# Shaping a nanobody against a bacterial tRNA methyltransferase

Let's begin with our starting design, a nanobody modelled against bacterial tRNA (cytidine(34)-2'-O)-methyltransferase. All the structures and binding effects we will see are computed, and none is measured.

Here is the target: MLVALFEPEIPQNTGNIIRLCANVGLSLDVVKPLGFTLNDKHLKRAGLDYHDRVTIFQHADAESFYAHHADRRVIAFSTKATHYYHHFQFMETDVLLFGPESRGLDQHTLSRCDATLRLPMQPVSRSLNLANTVSIVVYEALRQCDFRGLV

And here is the starting nanobody: QVQLQESGGGLVAAGGSLRLSCAASGNSDFIFVMGWYRQAPGKERELVASITKRGKAKYADSVKGRFTISRDNAKNTVYLAMASLKPEDTAVYYCAASYYPAKSRRGYRPEDFQYWGQGTQVTVSS

Folding the sequences together gives this model.
Amino acid sequence: MLVALFEPEIPQNTGNIIRLCANVGLSLDVVKPLGFTLNDKHLKRAGLDYHDRVTIFQHADAESFYAHHADRRVIAFSTKATHYYHHFQFMETDVLLFGPESRGLDQHTLSRCDATLRLPMQPVSRSLNLANTVSIVVYEALRQCDFRGLV
Amino acid sequence: QVQLQESGGGLVAAGGSLRLSCAASGNSDFIFVMGWYRQAPGKERELVASITKRGKAKYADSVKGRFTISRDNAKNTVYLAMASLKPEDTAVYYCAASYYPAKSRRGYRPEDFQYWGQGTQVTVSS
């Protein structure tokens, strides 16, 4: 299982997600373009010293990303979805894909995924913070495998 | 729960063509892989072709270059275009589907598929 960020825009969110991935033993993919450089001081502050503990793979574009993961399920998260994340059975080989903060995943990108899921929210809510969304989804997937390898 | 319905089988002369279809219904939105198996009398069921939701196809060596698998995700339907048919292609053709990738990196086995159709007969006359 790995986390993939599609064209992430806010370095603090990516830094927080790096920290999450390091602490739970997941690798991280990012799909270019990024809204920041990997040298960004806000990303490094949020990621602290966890950068050395996580493998970060950069994909030049969406096509490269999908080709790299041709044998894995790509599971997208979007407020446009009709299926809830907590009703879905995750696998250890799944790629968990999250969209850019300001606009989410567009319909073209969603149509290329194997499943599209959403988190329940109050009716008036628009979206959750990216790092919070990633953390919630990752911990549900980990819960389904009884937190194997974690204490 | 998923139901698979095959169609398009029949009798065809050697060198001819057929196109099989298999429509998935029920809770079919998350089907990852669909495929075709065949079983000739007295033989074991063998994989003919498989295709993932994102279009990655694999073929048995015996059908490469003659058969083409395709998938219409909007209709949850898989197709097998069979060309240059030979008498040894005579078999019952079964549609198969799974929510999950193969457990082995060596490829898909019958036990990897959760759902099966009832089969459609293809007979190739000499």
């Amino acid at each position: 299982m790995l986390v993939a960020l599609f064209e992430p825009e806010i370095p603090q969110n990516t830094g927080n997600i790096i920290r999450l991935c390091a602490n739970v033993g997941l690798s991280l993919d990012v799909v270019k373009p990024l809204g920041f450089t990997l040298n960004d001081k806000h990303l490094k502050r949020a990621g602290l010293d966890y950068h050395d503990r996580v493998t970060i793979f950069q994909h030049a574009d969406a096509e490269s990303f999908y080709a790299h993961h041709a044998d894995r399920r790509v599971i997208a998260f979007s407020t446009k979805a009709t299926h809830y994340y907590h009703h879905f059975q995750f696998m250890e080989t799944d790629v968990l894909l999250f969209g850019p903060e300001s606009r989410g995943l567009d319909q073209h990108t969603l149509s290329r995924c194997d499943a599209t899921l959403r988190l329940p929210m109050q009716p008036v809510s628009r979206s959750l913070n990216l790092a919070n969304t990633v953390s919630i989804v990752v911990y549900e997937a980990l819960r389904q495998c009884d937190f194997r390898g974690l204490v | 729960q998923v139901q698979l319905q095959e169609s398009g089988g029949g009798l065809v002369a050697a060198g001819g063509s057929l196109r099989l279809s298999c429509a998935a219904s029920g809770n079919s939105d998350f089907i990852f892989v669909m495929g075709w198996y065949r079983q000739a009398p007295g033989k074991e069921r063998e994989l003919v072709a498989s295709i993932t939701k994102r279009g990655k196809a694999k073929y048995a060596d015996s059908v490469k270059g003659r058969f083409t698998i395709s998938r219409d995700n909007a209709k949850n339907t898989v197709y097998l275009a069979m060309a240059s048919l030979k008498p040894e292609d005579t078999a019952v053709y079964y549609c198969a589907a799974s929510y999950y990738p193969a457990k082995s990196r060596r490829g898909y086995r019958p036990e990897d598929f959760q759902y099966w159709g009832q089969g459609t007969q293809v007979t190739v006359s000499s």

Residues are numbered sequentially along each chain, without an antibody numbering scheme. All three binding loops reach the target. In CDR1, F30 rests against the target's H83, F88 and A115, while F32 lies along R72, R73 and D114. In CDR2, K53 and R54 engage the target's D114, and K56 pairs with D71. In CDR3, Y100 and P101 cover the target's R73 and M91.

Each trial makes one or more swaps in the best design so far, which we call the parent sequence, and is compared with it.

## Trial 1: F30G

We start with F30G in CDR1, which is predicted to bind far worse. Phenylalanine lays a broad hydrophobic ring against the target's H83, F88 and A115. Glycine has no side chain to offer, and the nanobody no longer finds a reliable position. That suggests the ring is an anchor, and we keep it.

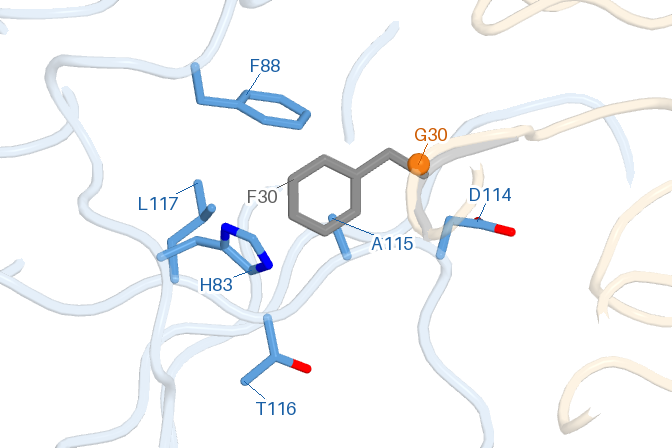
F30G laid onto the earlier design's pose near target H83, F88 and A115, with the old side chain gray, the new one orange and target residues blue. The close-ups each come from a single predicted structure, whose polar contacts are dashed; only those that persist from model to model count as bonds in the text.

## Trial 2: F30L and R54K

With F30L and R54K together, predicted binding is far worse, and the complex cannot be placed with confidence. Leucine is hydrophobic but lacks a flat ring. Lysine keeps the charge, but has fewer hydrogen-bond donors than R54, which reaches the target's backbone at Y66, H69 and R72 while pairing with D114. Either loss could be responsible, and the parent sequence stands.

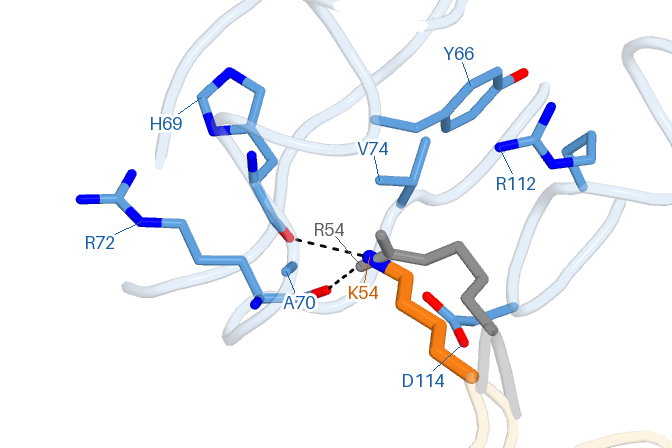
R54K beside target Y66, H69, R72 and D114.

## Trial 3: K56N and P101A

Next come K56N in CDR2 and P101A in CDR3, and this design is predicted to bind better. N56 stays against the target's A70 but gives up the salt bridge to D71. A101 keeps the target's M91 and lets go of R73. Lost contacts don't explain a gain, and we cannot separate the two swaps. Both enter the parent sequence.

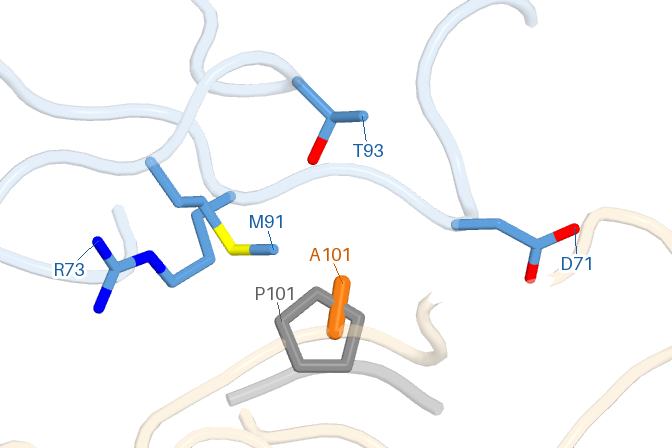
P101A with target R73 and M91.

## Trial 4: F30W, Y100F and A101T

The combination of F30W, Y100F and A101T is predicted to bind worse. Tryptophan keeps the old partners and extends to the target's L117. F100 touches R73, Q89 and M91, just as tyrosine does, and T101 adds contact with R72 and a hydrogen bond to T93. Meanwhile, the binder's R54 loses its packing against D114. Perhaps the extra bulk shifts the fit. We carry none of these forward.

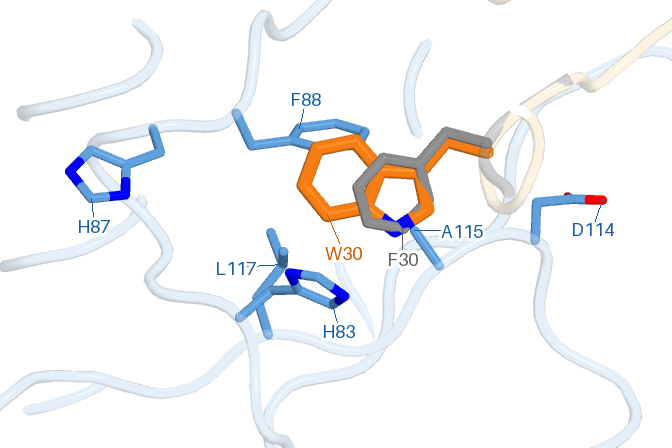
F30W among target H83, F88, A115 and L117.

## Trial 5: F32K

What about F32K, in CDR1? It is predicted to bind far worse, with no dependable docking arrangement. F32 lies against the target's R72, R73 and D114. Those are charged residues, but arginine also offers a flat face and a hydrocarbon stem that suit a ring. Lysine probably forfeits that fit while bringing positive charge near the arginines. F32 stays.

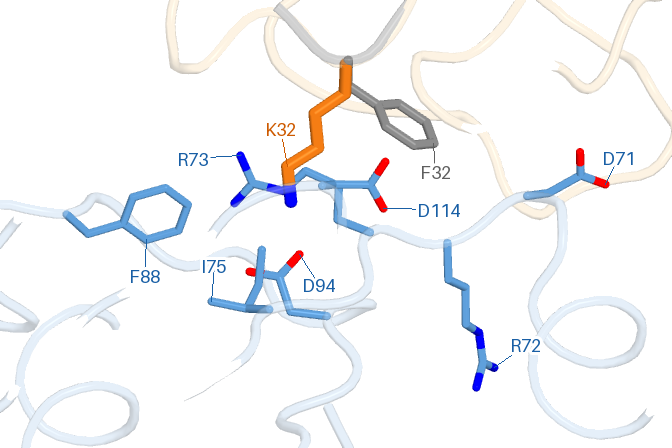
F32K laid onto the earlier design's pose near target R72, R73 and D114.

## Trial 6: F30R

F30R gives a design predicted to bind far worse, and its position on the target becomes uncertain. Arginine is large, but its charged tip is likely a poor match for the mostly nonpolar patch around the target's F88 and A115. Size alone seems insufficient, so the parent sequence is unchanged.

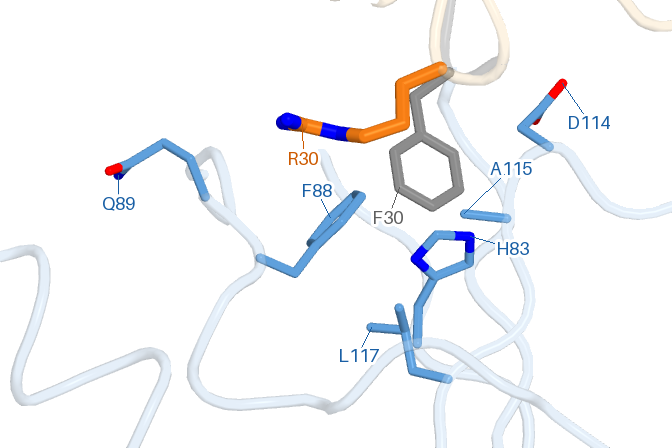
F30R laid onto the earlier design's pose near target H83, F88 and A115.

## Trial 7: F30L and K58L

Pair F30L with K58L, and the prediction is far worse binding. In the parent sequence, K58 of CDR2 forms a salt bridge with the target's D71, which leucine cannot do. The ring at position 30 goes too, and no convincing complex emerges. Leucine at 30 has now fared badly with two different companions, which casts suspicion on it without isolating it. We drop both swaps.

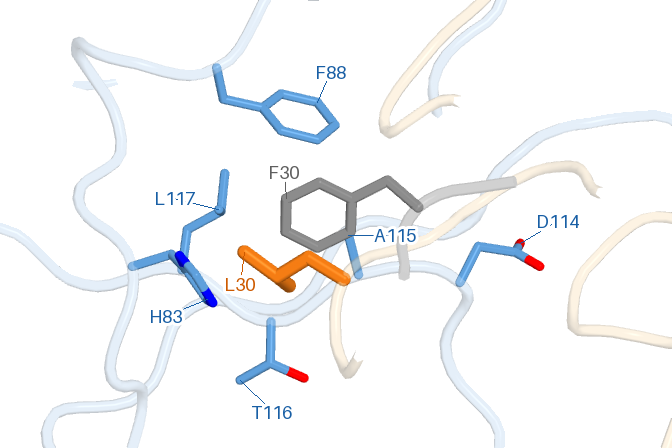
F30L beside target H83, F88 and A115.

## Trial 8: N56A and A57T

Two neighboring CDR2 swaps, N56A and A57T, are together predicted to bind worse. Alanine at 56 still touches the target's A70, and position 57 makes no lasting contact either way. The contacts leave this unexplained, though losing a polar amide near the target's D71 might matter. We keep N56 and A57.

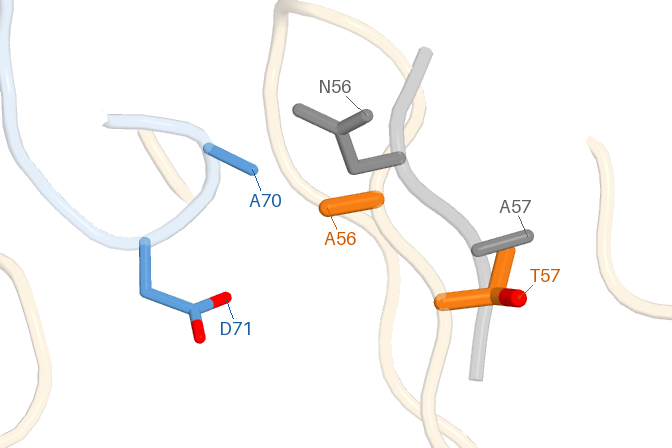
N56A and A57T near target A70 and D71.

## Trial 9: Y99R

Now we try Y99R in CDR3, which is predicted to bind better. Both residues hydrogen-bond to the target's R73 through their own backbone. The swap is made alone, so it earns the credit, but the unchanged contact doesn't tell us why. An effect on loop shape is one possibility. R99 joins the parent sequence.

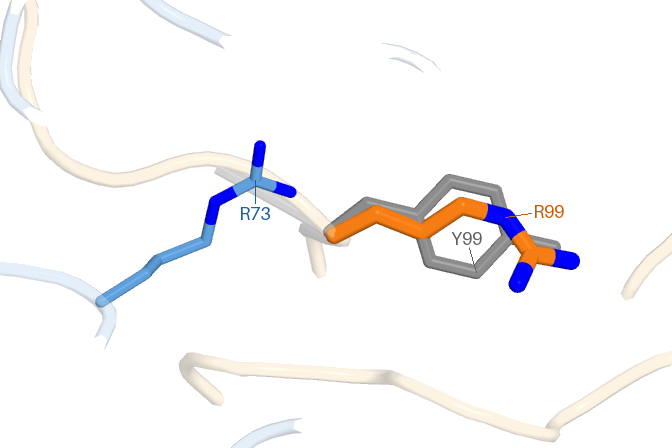
Y99R next to target R73.

## Trial 10: S28I, Y100F and K103R

Better binding is predicted for S28I, Y100F and K103R together. Position 28 in CDR1 and position 103 in CDR3 have no persistent target contact before or after. F100 retains the target's R73, Q89 and M91, so the tyrosine hydroxyl looks dispensable. The source of the gain is unclear, and all three go forward. Notice that Y100F also appears in trial 4: a combined result says little about any one swap.

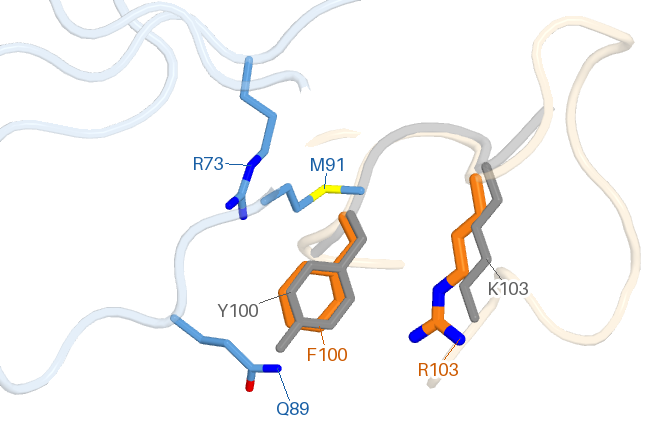
Y100F and K103R, shown with target R73, Q89 and M91.

## Trial 11: R54N

R54N, back in CDR2, is predicted to bind far worse. Arginine here hydrogen-bonds to the target's backbone at H69 and R72, rests against V74 and D114, and forms a salt bridge with D114. The shorter, neutral asparagine trades all that for hydrogen bonds to R112. It apparently lacks the reach and charge this site favors, so we retain R54.

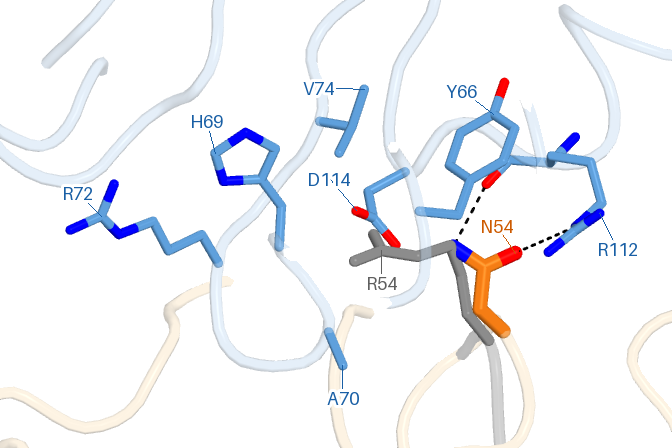
R54N among target H69, R72, V74, R112 and D114.

## Trial 12: F30Y, R99N and A102I

When F30Y, R99N and A102I arrive together, the nanobody is predicted to bind far worse and has no well-defined placement. Tyrosine adds a hydroxyl to a ring that now contacts the target's H83, F88, A115 and L117. Asparagine replaces the arginine gained in trial 9, and isoleucine adds bulk where A102 only grazes the target's M91. Any of them could contribute, and all are set aside.

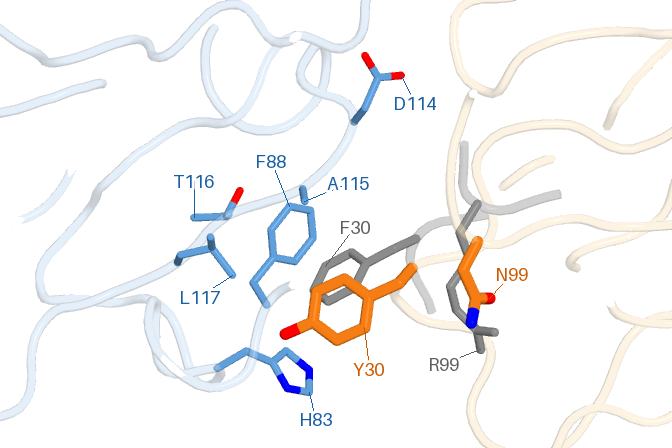
F30Y and R99N, shown with target H83, F88, A115 and L117.

## Trial 13: F32N

For F32N, the prediction is far worse binding, without a trustworthy bound structure. Asparagine is neutral, so charge repulsion cannot account for both this result and F32K. What they share is the loss of a broad ring against the target's R72, R73 and D114, which is the likelier cause. The parent sequence keeps F32.

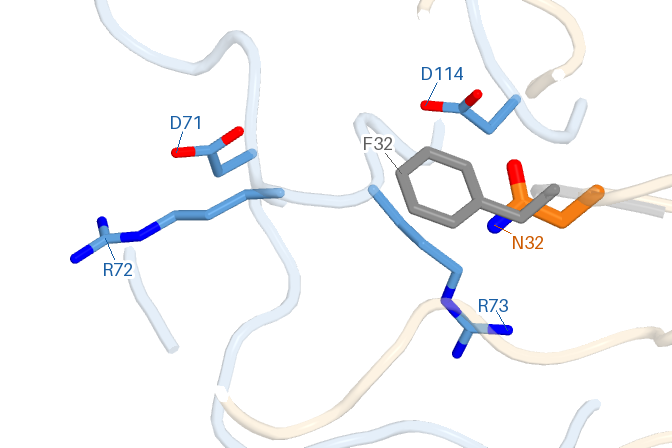
F32N beside target R72, R73 and D114.

## Trial 14: F100I, A101N and A102V

Changing a stretch of CDR3 with F100I, A101N and A102V leaves the design predicted to bind far worse. The ring spanning the target's R73, Q89 and M91 becomes a branched chain, and both small alanines near M91 grow, one turning polar. The docking becomes unreliable, perhaps through lost coverage or crowding. None of these swaps is kept.

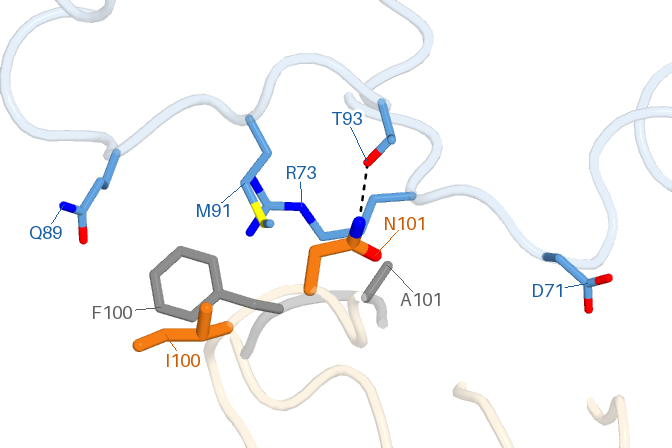
F100I and A101N near target R73, Q89 and M91.

## Trial 15: R99Y and A101G

R99Y with A101G is predicted to bind worse. The backbone hydrogen bond from position 99 to the target's R73 survives, but glycine only brushes R73 and M91, where alanine sits against M91. Undoing the swap from trial 9 probably costs something, and the missing methyl group may too. We stay with R99 and A101.

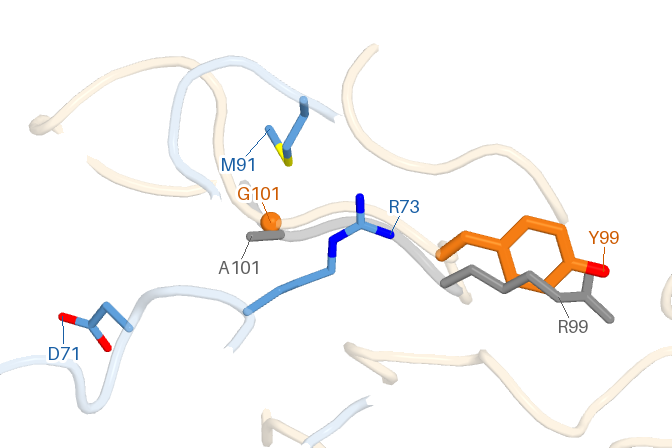
A101G and R99Y near target R73 and M91.

## Trial 16: R99E and F100L

Worse binding is predicted for R99E with F100L. Glutamate might look like a natural partner for the target's R73, yet it shows only the same backbone hydrogen bond. Leucine holds on to the target's M91 but loses R73 and Q89, suggesting that a ring spans this surface better. We cannot divide the cost between them, and the parent sequence remains.

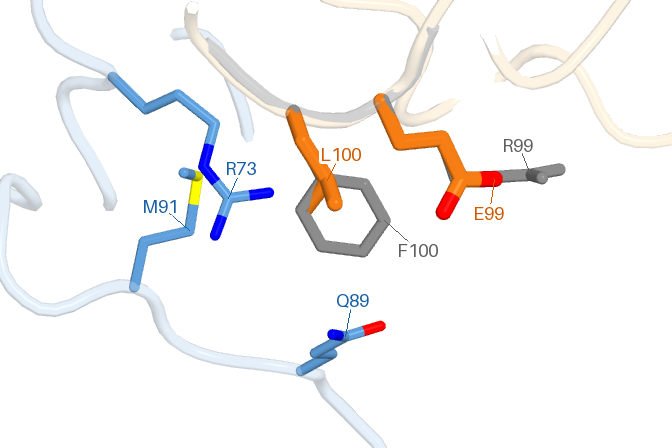
F100L and R99E near target R73, Q89 and M91.

## What this target wants from a binder

The best design overall comes from trial 10. It carries S28I, K56N, Y99R, Y100F, P101A and K103R, and is predicted to bind far better than the start, with a confidently modelled interface.

Its sequence is: QVQLQESGGGLVAAGGSLRLSCAASGNIDFIFVMGWYRQAPGKERELVASITKRGNAKYADSVKGRFTISRDNAKNTVYLAMASLKPEDTAVYYCAASRFAARSRRGYRPEDFQYWGQGTQVTVSS

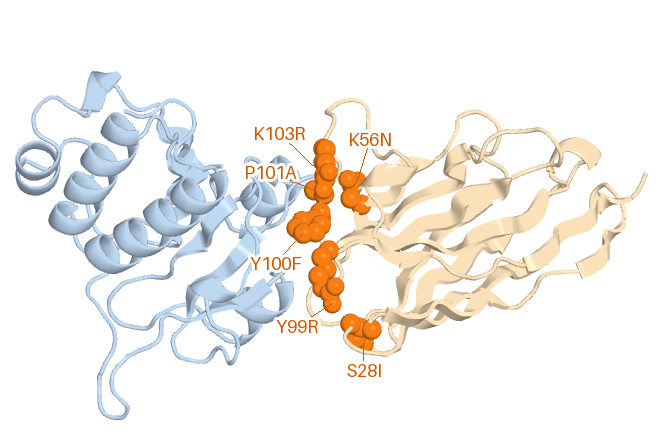
The whole final complex, with the target pale blue, the binder pale orange and the side chains that differ from the start as orange spheres.

So what do the predictions favor? They favor phenylalanine at binder position 30, against the target's H83, F88, A115 and L117, and another at 32, against R72, R73 and D114. They favor arginine at 54, long enough to reach the target's backbone and charged to pair with D114. Arginine is also preferred to tyrosine at 99, for reasons the contacts don't reveal.

The remaining preferences rest on combined swaps and are less certain. N56 and K58 supply a hydrogen bond and a salt bridge to the target's D71. An aromatic ring at 100 spans R73, Q89 and M91, with a small alanine at 101 resting on M91.

The predictions argue against stripping either CDR1 ring, putting charge in its place, or trading R54 for a short neutral residue. Be wary of extra bulk at 101 and 102, and don't assume that added contacts mean better predicted binding.